The starting design was an antibody Fv directed at a DUF2187 domain-containing protein from Metabacillus, of which the sequence below may represent a single domain.

Starting design: VH: QVQLVQSGAEVKKPGSSVKVSCKASGGSSNDYTISWVRQAPGQGLEWMGWIFPVFGSTNYAQKFQGRVIITADESSNTAYMELNSLKSEDTAVYYCAKSGFDYDDPDYGYGHGLLGIWGQGTMVTVSS VL: DIVLTQTPLSLPVSLGDQASISCRSSQSVVTDYGISYLHWYLQKPGQSPKLLIYKASNRASGVPDRFSGSGSGTDFTLKISRVEAEDLGVYFCSQVNRDLRLTFGAGTKLELK

Target: MHKEQPHSVTTVDYKRIDDNKCFVEVKGYDAILGSEFKGVIKFLNGEPFGDIIHPLNSSLSPDCRVFVTTYLITKYNEGEYN

Backbone model:
């Protein structure tokens, strides 16, 4: 099968520390780079931080970085990390 | 300033196990990963694995897979490295080193592989 | 795993000399977007290693500007413009890959002639 695999990301685990802080573990696939990735994200006061979404330091392709960041914010705002 | 304080030196016989502790003080207890790195006398640095204590998730160097167990106790801010089936070539200084999340200081602890803070080292001697 | 080859293994110097240390990786450690996950540590005699340079060219906090890092792809260099006594010790390069696994070079000992 020669079908191209799209960008993907899933939440592996999460842990709420308090009202302001939680951690999220993800894994996924960067379709531009053709490689899998893993990462840990810290949400602090609703804002996500982590290497894989860092605008300057991420090892992901720019499109995948935005994809993962959007996914994380969406899940957070939907209350999925409560 | 964050400090990592390790347990004291150990002398072990071949075939036994050792468990080295690494206590973090002076910082947030859940914003970091802990790596273990060893250095045989007169030799270079060898990465053994890391743990992210929040999830207990680990990653081990292939050479140590099956012999090393890295654990953490979040309540005491302490990580542990246990090495089983000791051989004389396991004689080394064992270091713990911290990386973590610090959005106010991206030069320290940022990203998993960037080892910004190191413990003092623990000498483990394996001899008969 | 990625192999890091450092040269030279021993670098005798006089104080005030320029020094240059090479680290070559068996595979590229540079992302498609130009970020190099190649770091440098200094281990002074009797001490734990300390972070010196991260991501090829960024000095860690408190590191003097006489230290500079450069390189891309597989070839990386650490330079010291004027060696001081406090700079003596063993320099290690290190990389982290996308699986978050680390490797170190064998080290370069900077020592007095």

Residues are numbered sequentially along each chain, not by an antibody scheme. Every structure and every effect on binding described here came from computation rather than experiment.

Heavy-chain F52, V54, F55 and F101 gathered on a strand surface around target F23 and V40, flanked by salt bridges from heavy-chain D31 to target K21 and heavy-chain E74 to target K15. In CDR-L1, light-chain Y33 lay against target S61 and P62, while light-chain Y37 hydrogen-bonded to the backbone of target N57. Each round was built on, and compared with, the best design so far, termed the reference.

In round 1, heavy-chain F101Y+Y110D was a probable impairment to predicted binding. In CDR-H3, the phenylalanine had rested on target F23, V40, K42 and G50, whereas the tyrosine only grazed target G50 and D51. The variant could not be placed reliably, so no new contacts were available to explain the result.

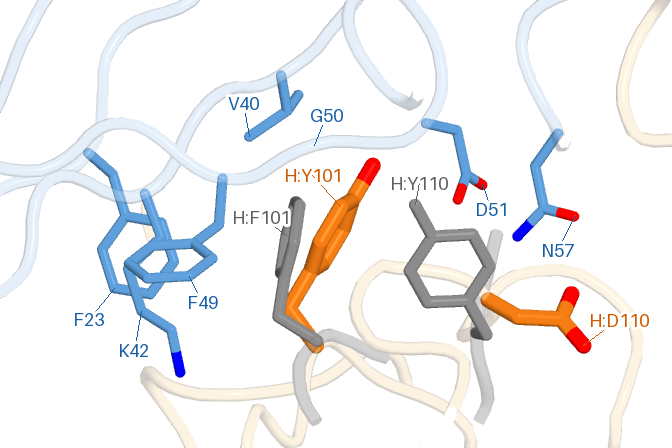
Heavy-chain F101Y+Y110D near target F23, V40, K42 and D51, with old side chains in gray, new ones in orange and target residues in blue. Each close-up shows one of several predicted models, with close polar atoms joined by dashes; a bond that most other predictions lack is treated as absent in the text.

Engineered into the reference in round 2, heavy-chain F101Y+Y110D+H112Y was predicted to loosen binding. The histidine, also in CDR-H3, had made only marginal contact with target V40 and D51. Its replacement did not rescue the previous pair, and the pose again remained uncertain.

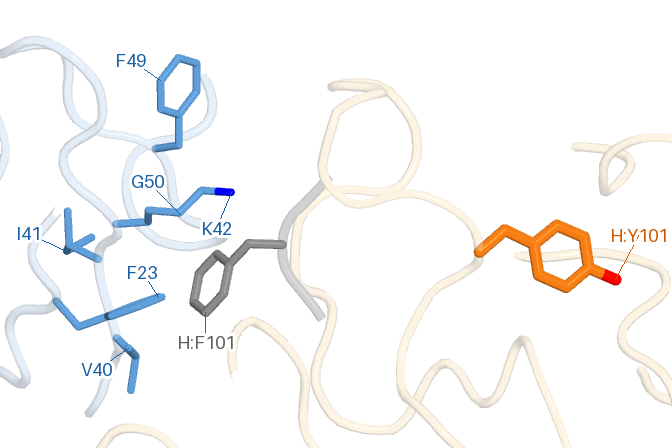
Heavy-chain F101Y, with the variant overlaid on the earlier pose, beside target F23, V40 and K42.

For round 3, heavy-chain F101Y + light-chain Y37A, the computed call was worse. The pose shifted, and neither new residue held a steady contact. Alanine could not supply the tyrosine's hydrogen bond to target N57, a possible contributor. The starting design remained the reference.

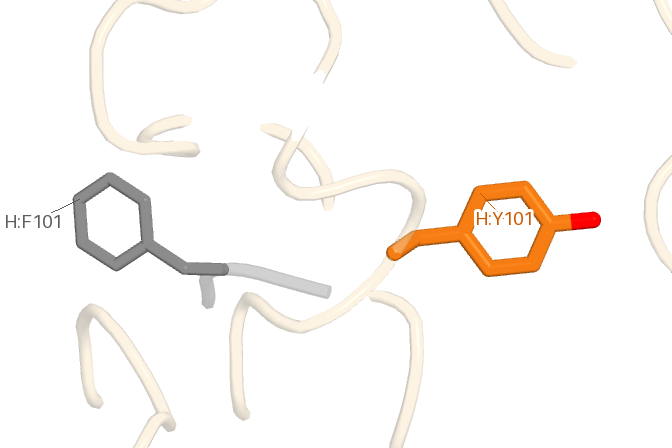
Heavy-chain F101Y, with the old binder overlaid on the new pose and no target residue near enough to draw.

Round 4 flagged heavy-chain Y110N + light-chain D99L as a possible gain in predicted affinity. The asparagine settled against target D51, which the tyrosine had only brushed. In CDR-L3, an aspartate without a steady partner became a leucine lying on target E36, F37 and K38, plausibly adding nonpolar contact while removing a like charge near that glutamate. Hydrogen bonds also appeared from the heavy-chain V54 backbone to target K15 and from heavy-chain S57 to target E25. Both replacements were carried forward, their separate contributions unknown.

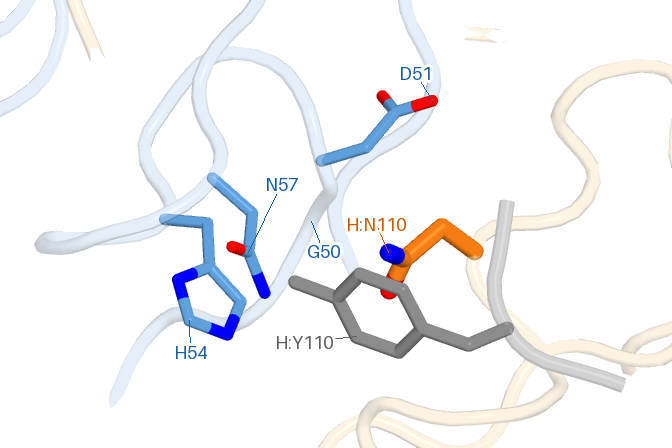
Heavy-chain Y110N with target G50, D51, H54 and N57.

In round 5, heavy-chain V54W+F101V + light-chain Y33K was annotated as strongly affinity-reducing in the prediction. The valine had contacted target K15 and F23, the phenylalanine target V40 and K42, and the tyrosine a patch including target L56 and P62, with a hydrogen bond to target R65. No reliable pose emerged, perhaps because side-chain size or charge changed at three contact sites at once.

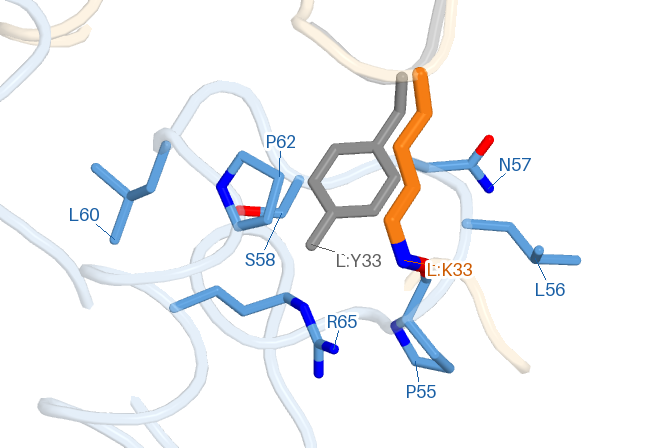
Light-chain Y33K with target P55, L56, S58, P62 and R65.

Heavy-chain N59S + light-chain L99Y, in round 6, probably impaired modelled binding. The serine gave up a marginal CDR-H2 contact with target K38. The tyrosine merely skimmed target E36 and lost target F37 and K38, suggesting that a ring suited this strand less well than leucine. Several CDR-L1 contacts also disappeared.

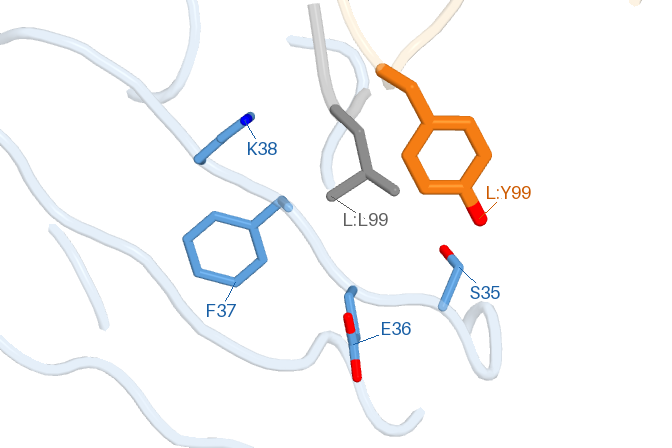
Light-chain L99Y beside target S35, E36, F37 and K38.

Introduced in round 7, light-chain D32S+L99F loosened predicted binding. Serine lost the aspartate's contacts with target S61 and P62, and phenylalanine, like tyrosine, scarcely reached target E36. The resemblance pointed to aromatic shape rather than the hydroxyl, although neither ring was tested alone.

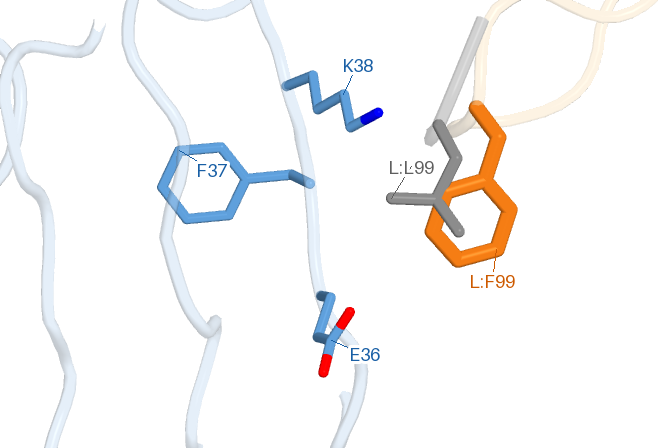
Light-chain L99F beside target E36, F37 and K38.

The computed call on heavy-chain D31E+T33A, in round 8, was better. The longer acid in CDR-H1 stayed on target F23 and formed a salt bridge with target K21, whereas the reference's aspartate had paired with target K42. Neither threonine nor alanine engaged the target steadily. Extra reach may have helped, but some contacts elsewhere were lost and the explanation remained partial. The pair entered the reference.

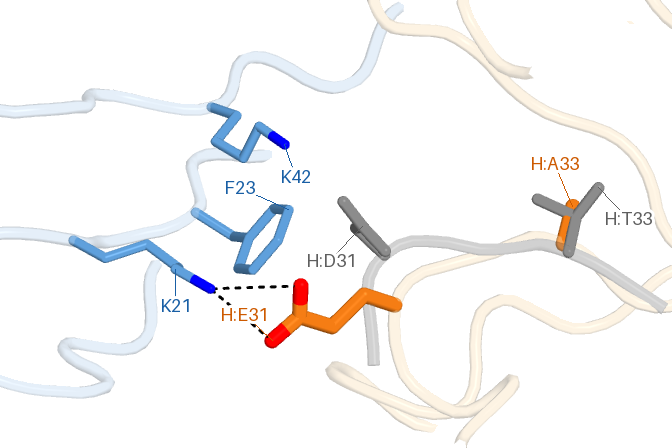
Heavy-chain D31E+T33A with target K21, F23 and K42.

Round 9 flagged heavy-chain F101Y+D102N+H112Y as possibly without effect on predicted affinity. The first replacement lost contact with target F23 and V40, the second removed a salt bridge to target K42, and the third kept contact with target D51 but not the backbone hydrogen bond. Heavy-chain F55 newly reached target V40, yet the contacts did not readily explain such tolerance. The reference was unchanged.

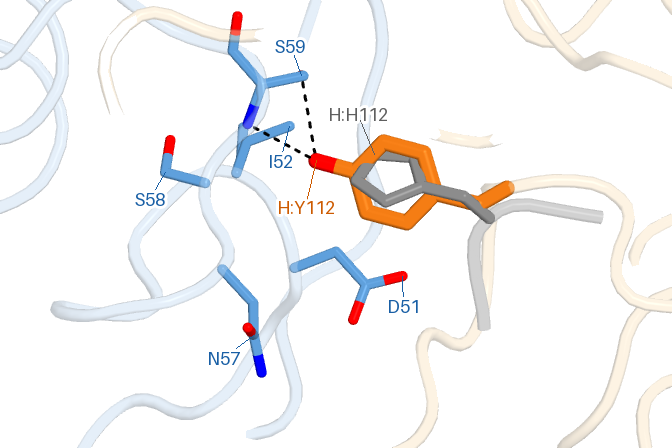
Heavy-chain H112Y near target D51, I52 and N57.

In round 10, heavy-chain F55L was a probable improvement in modelled binding. This CDR-H2 position kept target Y14, F23 and E25, while exchanging target D13 and V24 for K15. Heavy-chain F52 regained target F23, although heavy-chain V54 lost target K15. A smaller side chain that was still hydrophobic may have let the loop sit more comfortably on the strands. The leucine was carried forward.

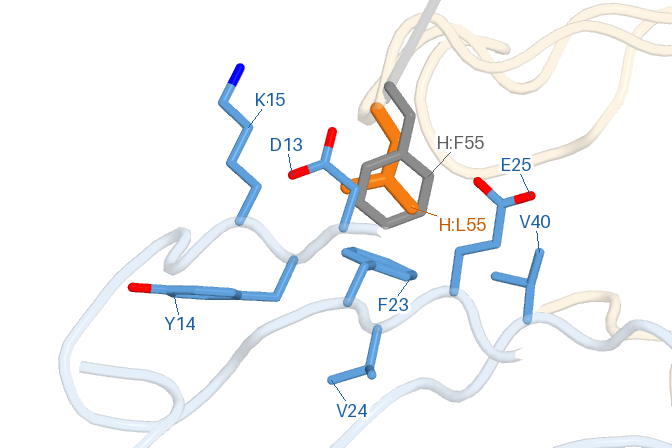
Heavy-chain F55L among target Y14, K15, F23 and E25.

Placed in the reference in round 11, light-chain D32Q was predicted to preserve binding. Glutamine retained target S61 and P62 and added target L33, suggesting that this contact did not require a negative charge. It was not adopted.

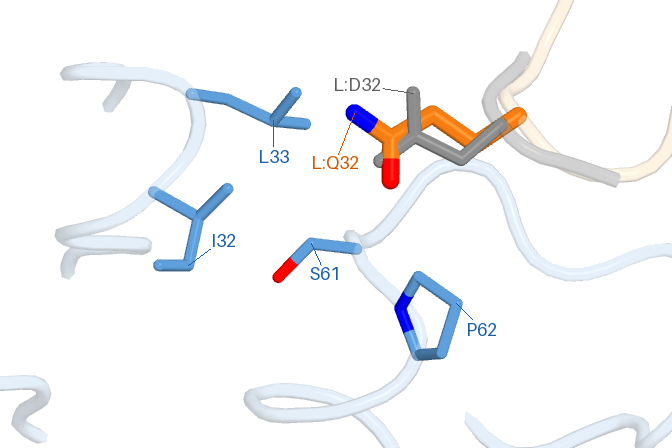
Light-chain D32Q with target I32, L33, S61 and P62.

For round 12, heavy-chain Y108E + light-chain L99K, the predicted call was worse. Glutamate lost the CDR-H3 tyrosine's contact with target F49. Lysine formed a salt bridge with target E36 but left target F37 and K38, so the new charge pair apparently did not repay the packing lost at the two sites.

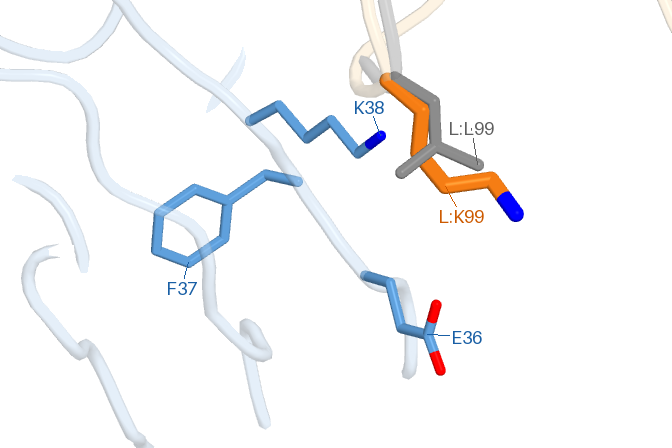
Light-chain L99K beside target E36, F37 and K38.

Round 13 flagged heavy-chain E31I + light-chain L99Q for a possible large loss of predicted affinity. Isoleucine still touched target F23 but could not form the salt bridge to target K21, and glutamine retained only target E36. Removing a charge pair and a nonpolar contact together may have accounted for the size of the drop.

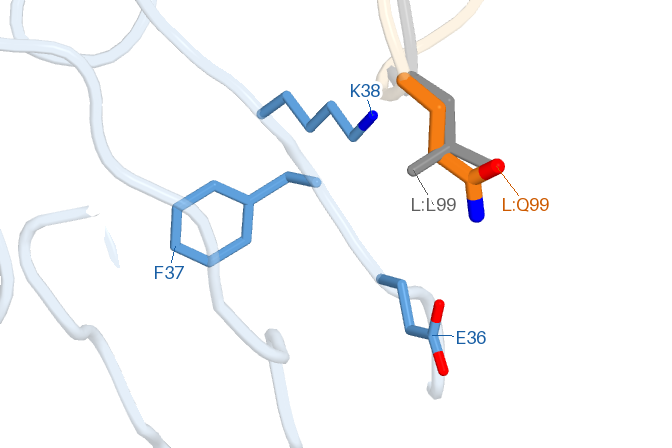
Light-chain L99Q beside target E36, F37 and K38.

In round 14, the computed annotation for heavy-chain N110D + light-chain D32G was affinity-neutral. The new aspartate made a backbone hydrogen bond to target D51, which the asparagine by then only grazed, while glycine reduced contact with target S61 and P62 to a trace. Gains and losses may have cancelled, and neither replacement was kept.

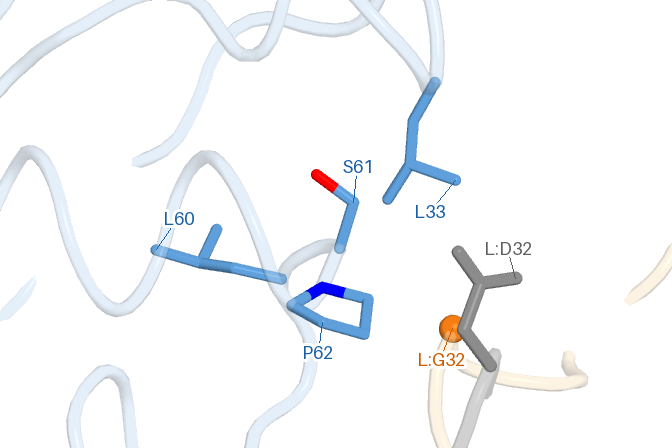
Light-chain D32G with target L33, L60, S61 and P62.

Heavy-chain V54Y + light-chain Y37Q, in round 15, probably made no difference to predicted binding. The new tyrosine stayed on target F23 and extended to target I17, whereas glutamine lost the hydrogen bond to target N57. Added hydrophobic contact may have offset that loss. The reference stood.

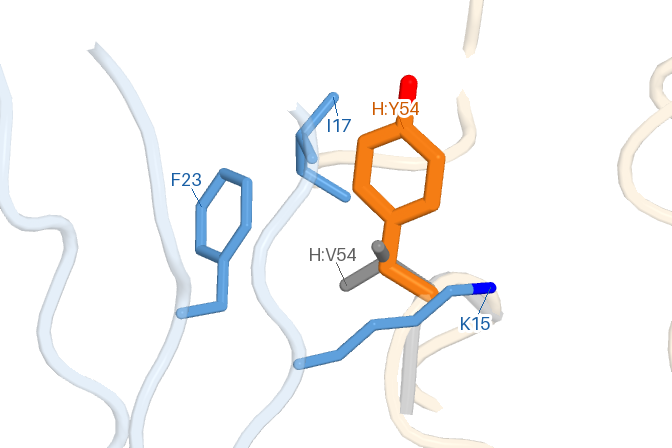
Heavy-chain V54Y with target K15, I17 and F23.

Engineered into the reference in round 16, heavy-chain F101E+H112F + light-chain R101I tightened predicted binding. The histidine's backbone hydrogen bond to target D51 gave way to phenylalanine resting on target V40, a suitable nonpolar partner. Heavy-chain L55 also reached that valine, and heavy-chain D107 met target F49. Position 101 of each antibody chain lacked steady contacts both before and after, though indirect effects could not be excluded. All three replacements were carried forward.

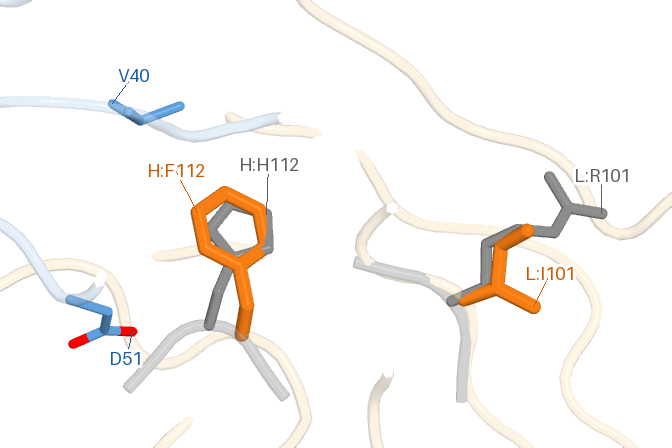
Heavy-chain H112F + light-chain R101I with target V40 and D51.

In round 17, heavy-chain V54I was annotated as affinity-neutral in the prediction. Isoleucine kept the backbone hydrogen bond to target K15 and the contact with target F23, while shifting its other packing from target K15 to I17. The exchange appeared even, and valine was retained.

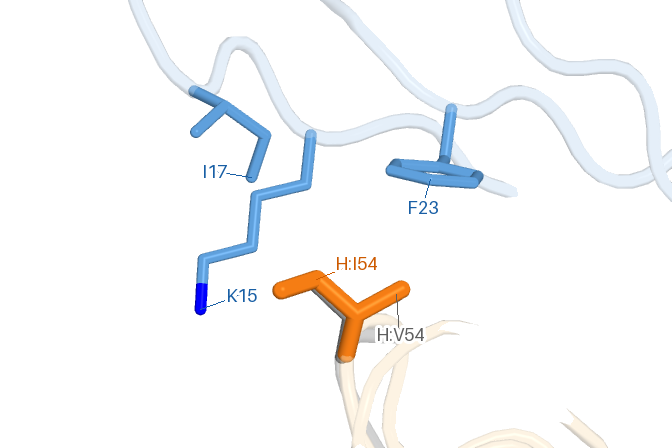
Heavy-chain V54I with target K15, I17 and F23.

The best design overall was that of round 16, carrying heavy-chain D31E+T33A+F55L+F101E+Y110N+H112F and light-chain D99L+R101I. It was predicted to bind far better than the start, with a confidently modelled interface.

Final design: VH: QVQLVQSGAEVKKPGSSVKVSCKASGGSSNEYAISWVRQAPGQGLEWMGWIFPVLGSTNYAQKFQGRVIITADESSNTAYMELNSLKSEDTAVYYCAKSGEDYDDPDYGNGFGLLGIWGQGTMVTVSS VL: DIVLTQTPLSLPVSLGDQASISCRSSQSVVTDYGISYLHWYLQKPGQSPKLLIYKASNRASGVPDRFSGSGSGTDFTLKISRVEAEDLGVYFCSQVNRLLILTFGAGTKLELK

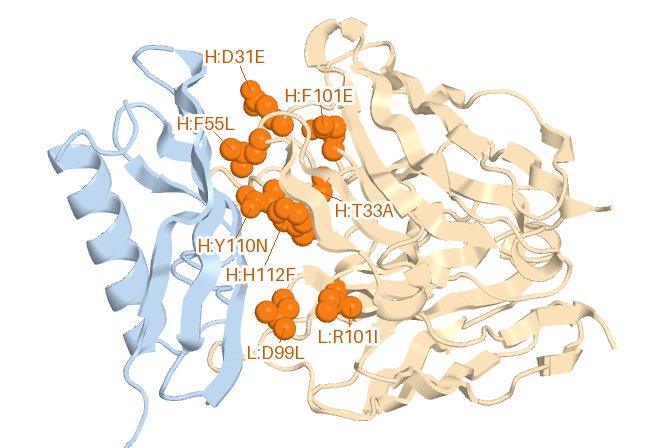
The final complex, with the target in pale blue, the binder in pale orange and side chains that differ from the start as orange spheres.

The predictions favored hydrophobic cover over target F23 and V40, supplied by heavy-chain F52, V54, L55 and F112. Leucine in place of phenylalanine at heavy-chain 55 was the only gain isolated to one replacement, and heavy-chain 54 accepted valine or isoleucine. Polar partners surrounded this patch: acids at heavy-chain 31 and 74 for target K21 and K15, heavy-chain S57 for target E25, and heavy-chain N110 for the backbone of target V40.

On the light-chain side, the favored design placed leucine at position 99 against target E36, F37 and K38, beside light-chain R98, which hydrogen-bonded to the same strand. It also kept tyrosines at light-chain 33 and 37, bonded to target R65 and N57. The predictions argued against aromatic, lysine or glutamine replacements at light-chain 99, loss of the acid at heavy-chain 31, and drastic changes at several contact sites together, although each of these cautions rested on combined replacements.